Scientist: Let's begin with the sequences. What is the target, and what is the starting binder?

Colleague: The target is the ribonuclease P protein component from Candidatus Woesebacteria, perhaps one domain of it: MFARKFSIPRKEFTPIKKEGKLVQNNSFGALIRKREMLGNPRFSVVISNKVMKLSTHRNRIRRSFRDTLRRNWKKVDDGLDMIFLVKPGIEKLPVSEIMKEIEVFIDEKAYQKTSTKS
The binder is a 91-residue minibinder, and it starts as: DSELEEKAQEIISLPPEEAISRLLELLKNADPENQEILYDALWFVFLLESEEDDDEEENDKIVEKIQKAAEENGVKFNFKDLIADDDDDDD

Co-folded model of the target and the binder:
């Protein structure tokens, strides 16, 4: 889905689940964790066939995340891992609205609250 | 940024069986707005337990596990109703 350096390894999902903070809107949530080793942000998108049974519909949602995150990753703080968790009902939105919600999410929420001393 | 969303995040980090049980307990007395927060949290537990989104048999097992736990805890809800059941897969 993403280039390898922007992808979260599956074995790191468990630490992110334990350490991460959940932030959400009406269409999705995200587990956000700042890792010890800094570097470019990394992303994963979890979609279930229980949301959409047609693979073309799921791929449209994945592409919406990929394209929006590719355009906006520089706004995301270094060292953040974000696992997006897609809610039922997102499939009822047009792609333009999905991409807008992701863009707003990044602008408002795609960082950890940290002091300026770090 | 409600206290319930923060509590739900803490619960989601627990082992799946414990997370499901605690979310269902909170659902017993939840008003409709809080019910949506807790339903979303249950959905997230499901997503985090499903390792392959195309493995329908494994995903069905997780759904049944959640539904059975709801019945055992006396929570009247159908987890399958959180999944869009009126979608038109043929189009």
């Amino acid at each position: 889905m993403f280039a390898r350096k922007f992808s979260i390894p599956r074995k790191e999902f468990t630490p992110i689940k334990k350490e991460g903070k959940l932030v959400q809107n009406n269409s999705f949530g995200a587990l956000i964790r700042k890792r010890e080793m800094l570097g470019n942000p990394r992303f994963s998108v979890v979609i279930s066939n229980k949301v959409m049974k047609l693979s073309t519909h799921r791929n449209r949602i994945r592409r919406s995340f990929r394209d929006t995150l590719r355009r906006n990753w520089k706004k995301v703080d270094d060292g953040l891992d974000m696992i997006f968790l897609v809610k039922p009902g997102i499939e009822k939105l047009p792609v333009s609205e999905i991409m807008k919600e992701i863009e707003v999410f990044i602008d408002e929420k795609a960082y950890q609250k940290t002091s300026t001393k770090s | 940024d409600s206290e319930l969303e923060e509590k739900a995040q803490e619960i989601i980090s627990l082992p799946p069986e414990e997370a499901i049980s605690r979310l269902l307990e909170l659902l017993k007395n939840a008003d409709p707005e809080n019910q949506e927060i807790l339903y979303d949290a249950l959905w997230f537990v499901f997503l985090l337990e499903s390792e392959e989104d195309d493995d329908e048999e494994e995903n069905d097992k997780i759904v049944e596990k959640i539904q059975k736990a709801a019945e055992e805890n006396g929570v009247k809800f159908n987890f399958k109703d959180l999944i869009a059941d009126d979608d038109d897969d043929d189009d």

Scientist: What does the site look like?

Colleague: It is rich in positive charge, with Arg10, Lys17, Lys18, Lys21, Lys50, Lys53 and Lys87. Among those lie nonpolar residues: Leu22, Leu31, Val46, Val51, Leu85 and Pro88. The binder covers it mainly with helix 3, helped by helix 1. Every structure and every verdict on binding here is computed from a model, not measured.

Scientist: First candidate: S13R. Ser13, on helix 1, packs against the target's Lys18. When comparing with the reference, has binding improved?

Colleague: No, predicted binding is on a par, so the reference stays. Arg13 still packs on Lys18 and its side chain hydrogen-bonds to the backbone of Lys18 and Gly20. However, the binder's Glu49 and Glu56 lose salt bridges to Lys17 and Lys50. Adding positive charge beside lysines probably brings little net benefit.

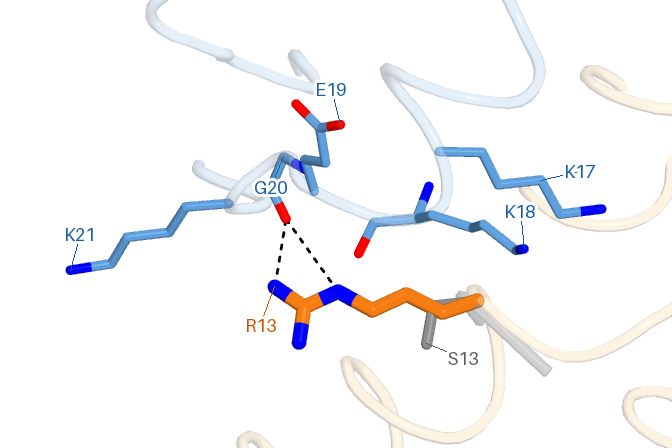
Close-up of S13R, with the old side chain gray, the new one orange and the target's Lys17, Lys18, Glu19, Gly20 and Lys21 blue. Only one of the repeated predictions is pictured each time, with dashes for its possible hydrogen bonds; only those that persist from model to model count as bonds in the text.

Scientist: Next is A8V, also on helix 1, where Ala8 has no steady contact. What is its effect on how well the binder recognises the target?

Colleague: Recognition is predicted to improve, and A8V becomes the new reference. Val8 just reaches Leu22, while Gln9's side chain now hydrogen-bonds to Leu22's backbone. A slightly larger nonpolar side chain plausibly suits a leucine neighbour.

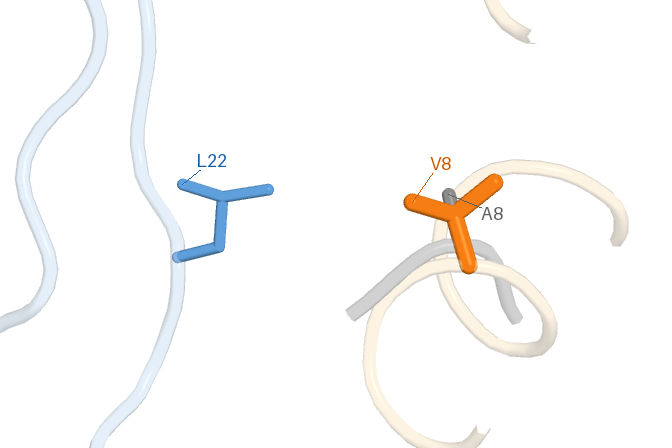
Close-up of A8V, with the target's Leu22 drawn.

Scientist: Now E56W/D87Y. Glu56, on helix 4, hydrogen-bonds to Asn49 and forms salt bridges with Lys50 and Lys53. Asp87, in the C-terminal loop, touches nothing steadily. Does the candidate gain or lose affinity?

Colleague: It is predicted to lose affinity, so the reference stands. Trp56 packs on Asn49, Lys50 and Lys53, but it has no charge to pair with the two lysines, which may be the cost. Tyr87 finds no steady contact, and the two substitutions aren't separated.

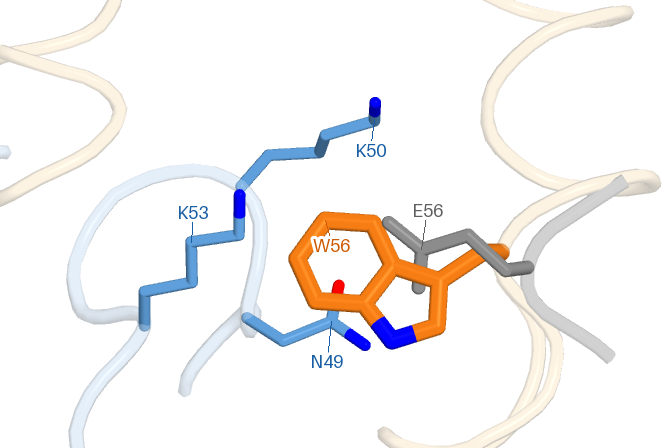
Close-up of E56W, with the target's Asn49, Lys50 and Lys53 drawn.

Scientist: Q9Y/F46H next. Gln9 packs on Lys21 and Leu22 and hydrogen-bonds to Leu22's backbone; Phe46, on helix 3, packs on Lys50. Does this leave binding intact?

Colleague: No, it is predicted to impair binding severely, and the reference is kept. The model settles on no reliable arrangement, so there are no new contacts to interpret. Tyr9 may be too bulky for a spot that held a smaller side chain, but His46 could equally be at fault.

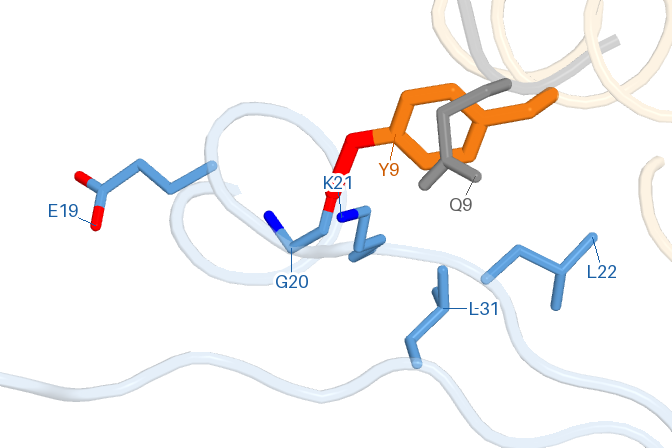
Close-up of Q9Y, with the target's Glu19, Gly20, Lys21, Leu22 and Leu31 drawn.

Scientist: What about I12Y/L47Y? Ile12, on helix 1, lightly contacts Lys17 and Leu22, and Leu47, on helix 3, packs on Val46, Ser48 and Leu85. Is the pair deleterious?

Colleague: Yes, it is predicted to be deleterious, and the reference holds. Tyr12 packs on Leu22, and Tyr47 adds contacts with Val51 and Val86, including a side-chain hydrogen bond to Val86's backbone. Yet the binder shifts, and Gln9, Ser13 and Trp43 lose packing on Leu22, Lys18 and Ser48. The added bulk probably disturbs the neighbours, though the pair can't be split.

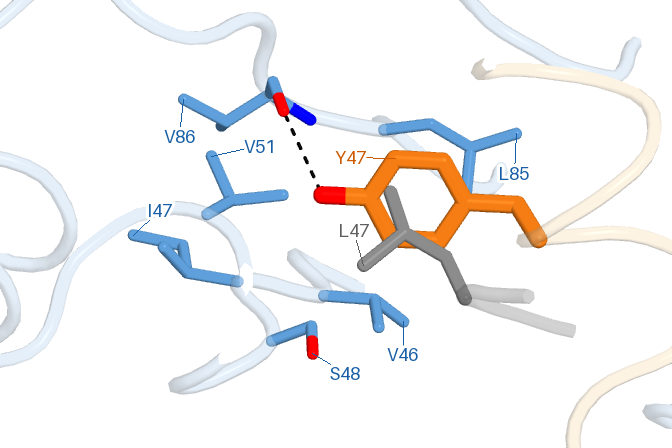
Close-up of L47Y, with the target's Val46, Ile47, Ser48, Val51, Leu85 and Val86 drawn.

Scientist: Then F44T/E51D/E52Q, all on helix 3. Phe44 packs on Leu22, Gln24, Gly29, Leu85 and Lys87, while Glu51 and Glu52 lightly contact Arg10 and Arg62. Does it confer improved recognition?

Colleague: No, recognition is predicted to worsen greatly, so the reference remains. No trustworthy pose emerges. Replacing a broad aromatic ring with small threonine is a likely contributor, but the three substitutions arrive together.

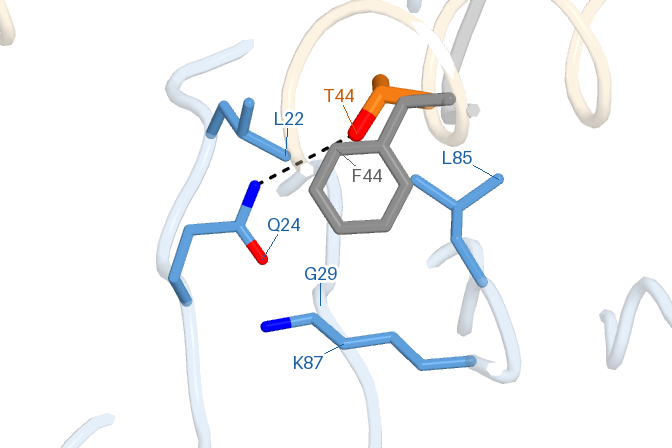
Close-up of F44T, with the target's Leu22, Gln24, Gly29, Leu85 and Lys87 drawn.

Scientist: Consider L48Q/L82Q. Leu48, on helix 3, packs on Lys17, Leu31 and Leu85; Leu82, on helix 5, grazes Pro88. Compared with the reference, is binding better?

Colleague: No, predicted binding declines sharply, and the reference is unchanged. Again the model offers no dependable pose. Putting a polar amide among leucines is a plausible reason, with the share of each substitution unknown.

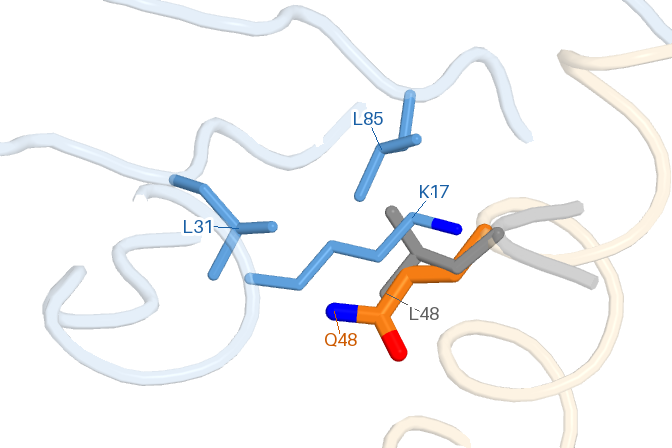
Close-up of L48Q, with the target's Lys17, Leu31 and Leu85 drawn.

Scientist: Next, F46S/S50Y/E52F on helix 3. Phe46 packs on Lys50, Ser50's backbone hydrogen-bonds to Arg10, and Glu52 lightly meets Arg62. How does this affect recognition?

Colleague: Recognition is predicted to suffer badly, and the reference stays. The pose is too uncertain to give contacts. The set removes an aromatic ring at 46 and a negative charge at 52, either of which might matter near basic residues.

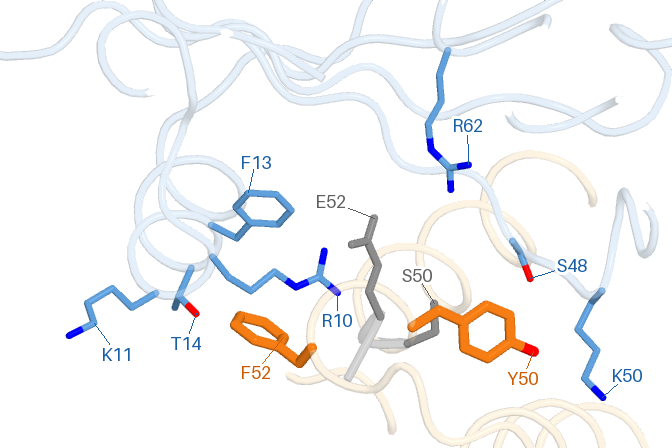
Close-up of E52F and S50Y, the variant laid onto the earlier design's pose, with the target's Arg10, Lys11, Phe13, Thr14, Ser48, Lys50 and Arg62 drawn.

Scientist: Now Q9S/D86A. Gln9 has the Lys21 and Leu22 contacts you described, and Asp86, in the C-terminal loop, hydrogen-bonds to Lys53's backbone. Gain or loss of affinity?

Colleague: A predicted gain, so this is the new reference. Ser9 keeps the side-chain hydrogen bond to Leu22's backbone and still packs on Leu22. Ala86 gives up its hydrogen bond but packs on Val51, a reasonable match of nonpolar groups. Which substitution helps more is unresolved.

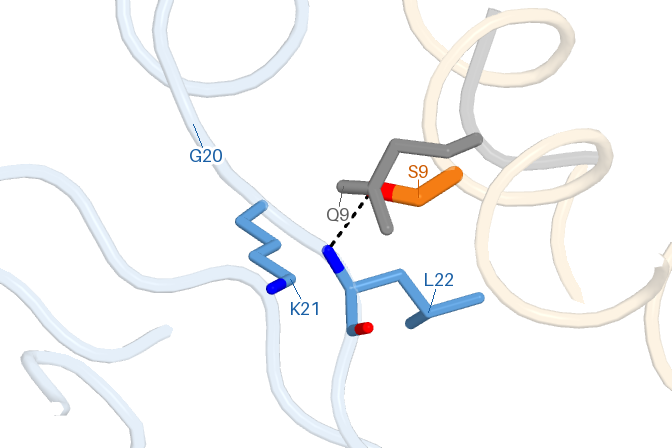
Close-up of Q9S, with the target's Gly20, Lys21 and Leu22 drawn.

Scientist: Then D40Y/F46I/D53N. Asp40, on helix 3, packs on Lys87 and forms a salt bridge with it; Phe46 packs on Lys50; Asp53, in a loop, grazes Arg62. Does binding stay intact?

Colleague: No, it is predicted to be impaired, and the reference is retained. Tyr40 packs on Leu22, Gln24, Gly29, Leu85 and Lys87, and its side chain hydrogen-bonds to the backbone of Gly29 and Leu85. But the pose shifts, Ile46 and Asn53 touch nothing steadily, and Trp43 loses its hydrogen bond to Val86's backbone. Tyr40's new contacts apparently don't repay those losses.

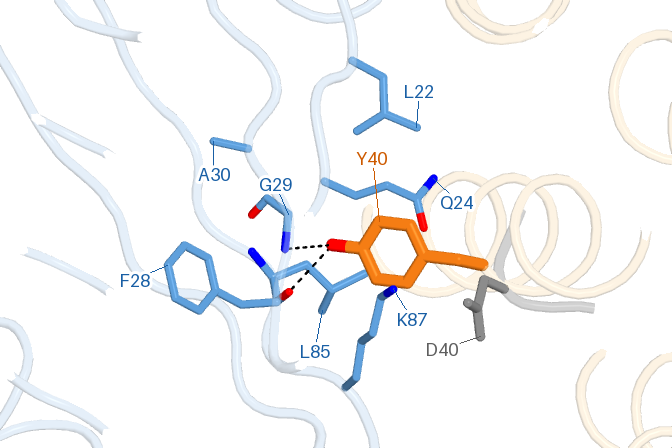
Close-up of D40Y, with the target's Leu22, Gln24, Phe28, Gly29, Ala30, Leu85 and Lys87 drawn.

Scientist: I12F/D40S/W43Y follows. Ile12 lightly touches Lys17, Leu22 and Leu31. Asp40 pairs with Lys87. Trp43, on helix 3, packs on Ser48, Val51 and Pro88 and hydrogen-bonds to Val86's backbone. Is this deleterious?

Colleague: No, it is predicted to be advantageous, and it becomes the reference. Phe12 packs properly on Lys17, Leu22 and Leu31, Ser40 hydrogen-bonds to Lys87, and Tyr43 keeps Val51 and Pro88. Several older contacts vanish, including Glu49's salt bridge with Lys17, so Phe12's larger nonpolar surface may be what compensates. The three aren't tested apart.

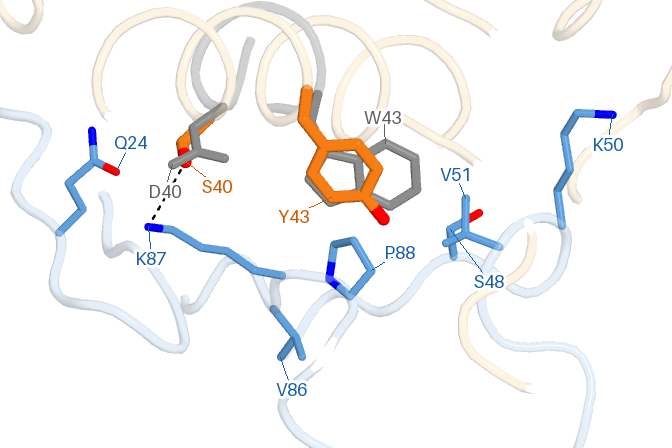
Close-up of W43Y and D40S, with the target's Gln24, Ser48, Lys50, Val51, Val86, Lys87 and Pro88 drawn.

Scientist: D89N is a single substitution in the C-terminal tail, where Asp89 has no steady contact. Does it confer improved recognition?

Colleague: No; recognition is predicted to be unaffected, and the reference stays. Asn89 touches nothing steadily either, which fits the result.

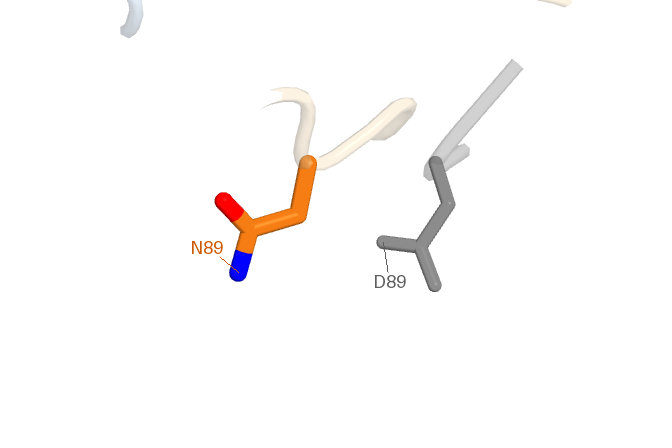
Close-up of D89N, where no target residue is close enough to be drawn.

Scientist: L47F/D91Q, then. Leu47 still packs on Val46, Ser48 and Leu85, and Asp91, the last residue, touches nothing. Is binding improved?

Colleague: No, predicted binding drops a long way, so the reference remains. Phe47 packs on Ser48, Lys50 and Val51 but loses Val46 and Leu85. Its larger ring probably fits less well there than leucine. Gln91 makes no steady contact, so it is the less likely cause.

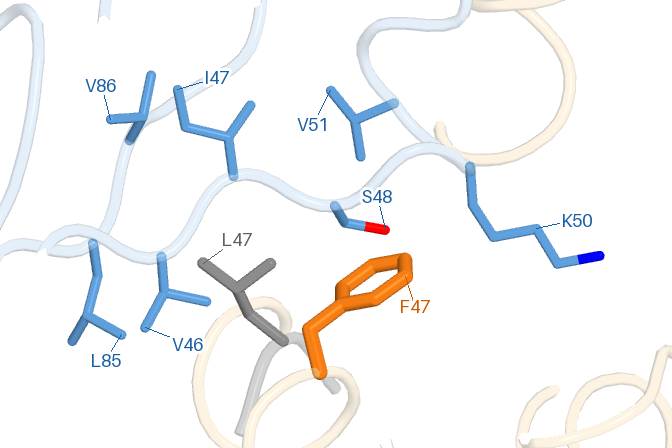
Close-up of L47F, with the target's Val46, Ile47, Ser48, Lys50, Val51, Leu85 and Val86 drawn.

Scientist: And D85E/D91N, both in the C-terminal tail? Asp85 packs on Lys53; Asp91 is free. What happens to recognition?

Colleague: It is predicted to look essentially the same, and the reference is kept. Neither new residue has a steady contact, so the Lys53 packing is lost at no visible cost. Glu85 does preserve the negative charge.

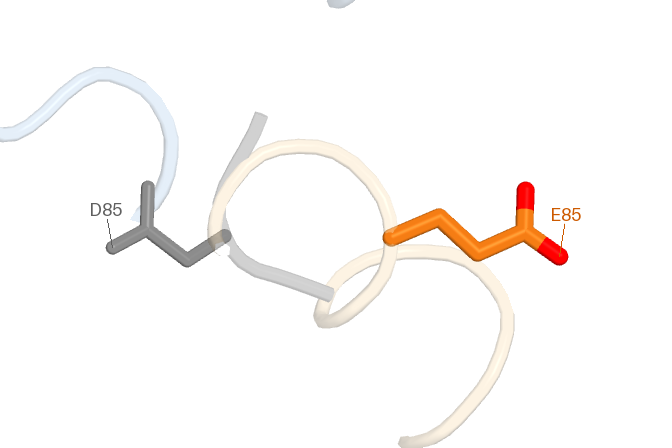
Close-up of D85E, the old binder laid onto the new pose, where no target residue is close enough to be drawn.

Scientist: N59Q/D89N next. Asn59, on helix 4, grazes Lys50, and Asp89 is without contacts. Gain or loss of affinity?

Colleague: A predicted gain, making this the new reference. Gln59 lightly touches both Asn49 and Lys50, perhaps because its side chain is longer. D89N alone is predicted neutral in the same background, so N59Q is the likelier source.

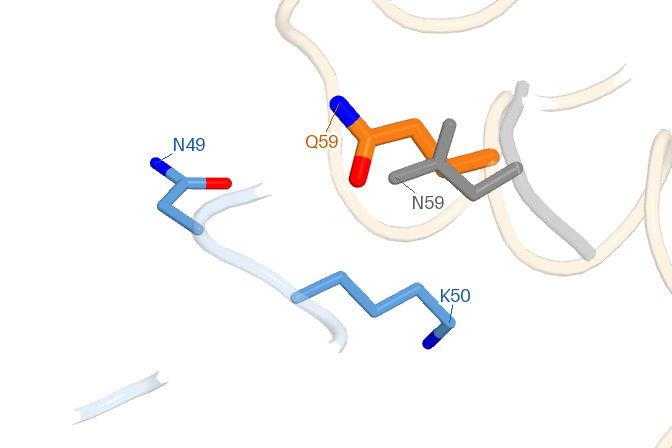
Close-up of N59Q, with the target's Asn49 and Lys50 drawn.

Scientist: Finally, S50T/E51A on helix 3. Ser50 has no steady contact now, while Glu51 packs on Arg10, Phe13 and Val46 and forms a salt bridge with Arg10. Does binding stay intact?

Colleague: Yes, it is predicted to be essentially untouched, so the reference stands. Ala51 only grazes Arg10 and Val46, Thr50 touches nothing, and Asp87 loses contacts with Met52 and Leu54. Gln59 gains a hydrogen bond to Asn49, but the contacts don't clearly explain why the losses cost so little.

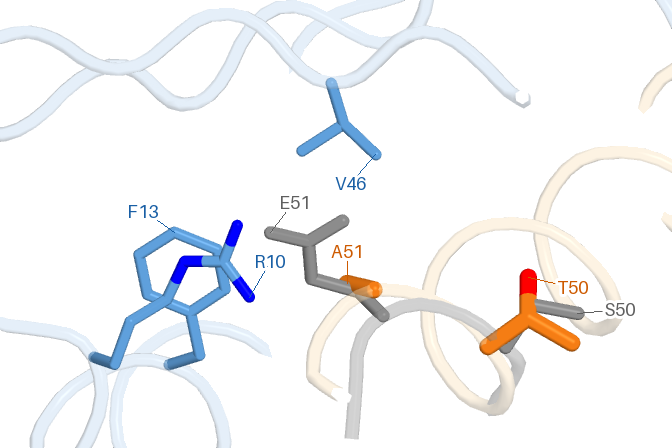
Close-up of E51A and S50T, with the target's Arg10, Phe13 and Val46 drawn.

Scientist: Which design comes out best overall?

Colleague: The N59Q/D89N reference, which also carries A8V, Q9S, I12F, D40S, W43Y and D86A. It is predicted to bind far better than the start: DSELEEKVSEIFSLPPEEAISRLLELLKNADPENQEILYSALYFVFLLESEEDDDEEEQDKIVEKIQKAAEENGVKFNFKDLIADADDNDD

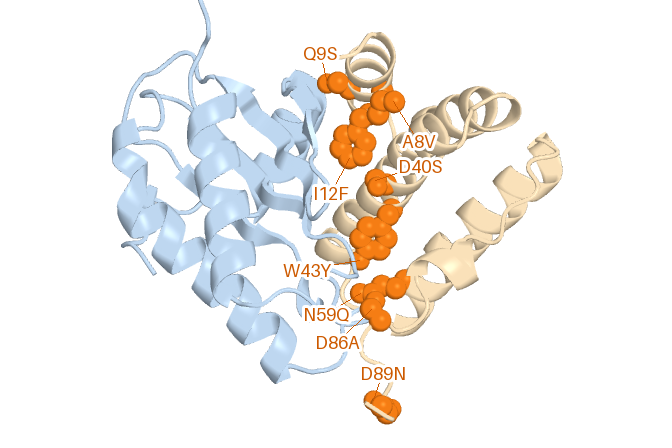
The whole final complex, with the target pale blue, the binder pale orange and the side chains that differ from the start as orange spheres.

Scientist: So what does this target want from a binder?

Colleague: The predictions favor a nonpolar core on helix 3: Phe44 over Leu22 and Leu85, Leu47 against Val46 and Leu85, and Leu48 beside Lys17 and Leu85. At 47, both aromatic replacements sit in weaker candidates. Polar replacements at 44 and 48 accompany large losses, though never alone. Phe46 is worth keeping too, since histidine, serine and isoleucine all appear in losing combinations.

On helix 1, they favor small Ser9 and nonpolar Phe12; tyrosine at either position appears only in losing sets. Around the lysines, acidic or polar side chains look suitable: Glu56 as a charge partner, Ser40 near Lys87, Gln59 near Asn49 and Lys50. Not every charge is essential, as the E51A candidate shows, and tail positions without contacts, such as 89, offer little leverage. Above all, avoid bulk that shifts the pose: new contacts don't help if they cost the established ones.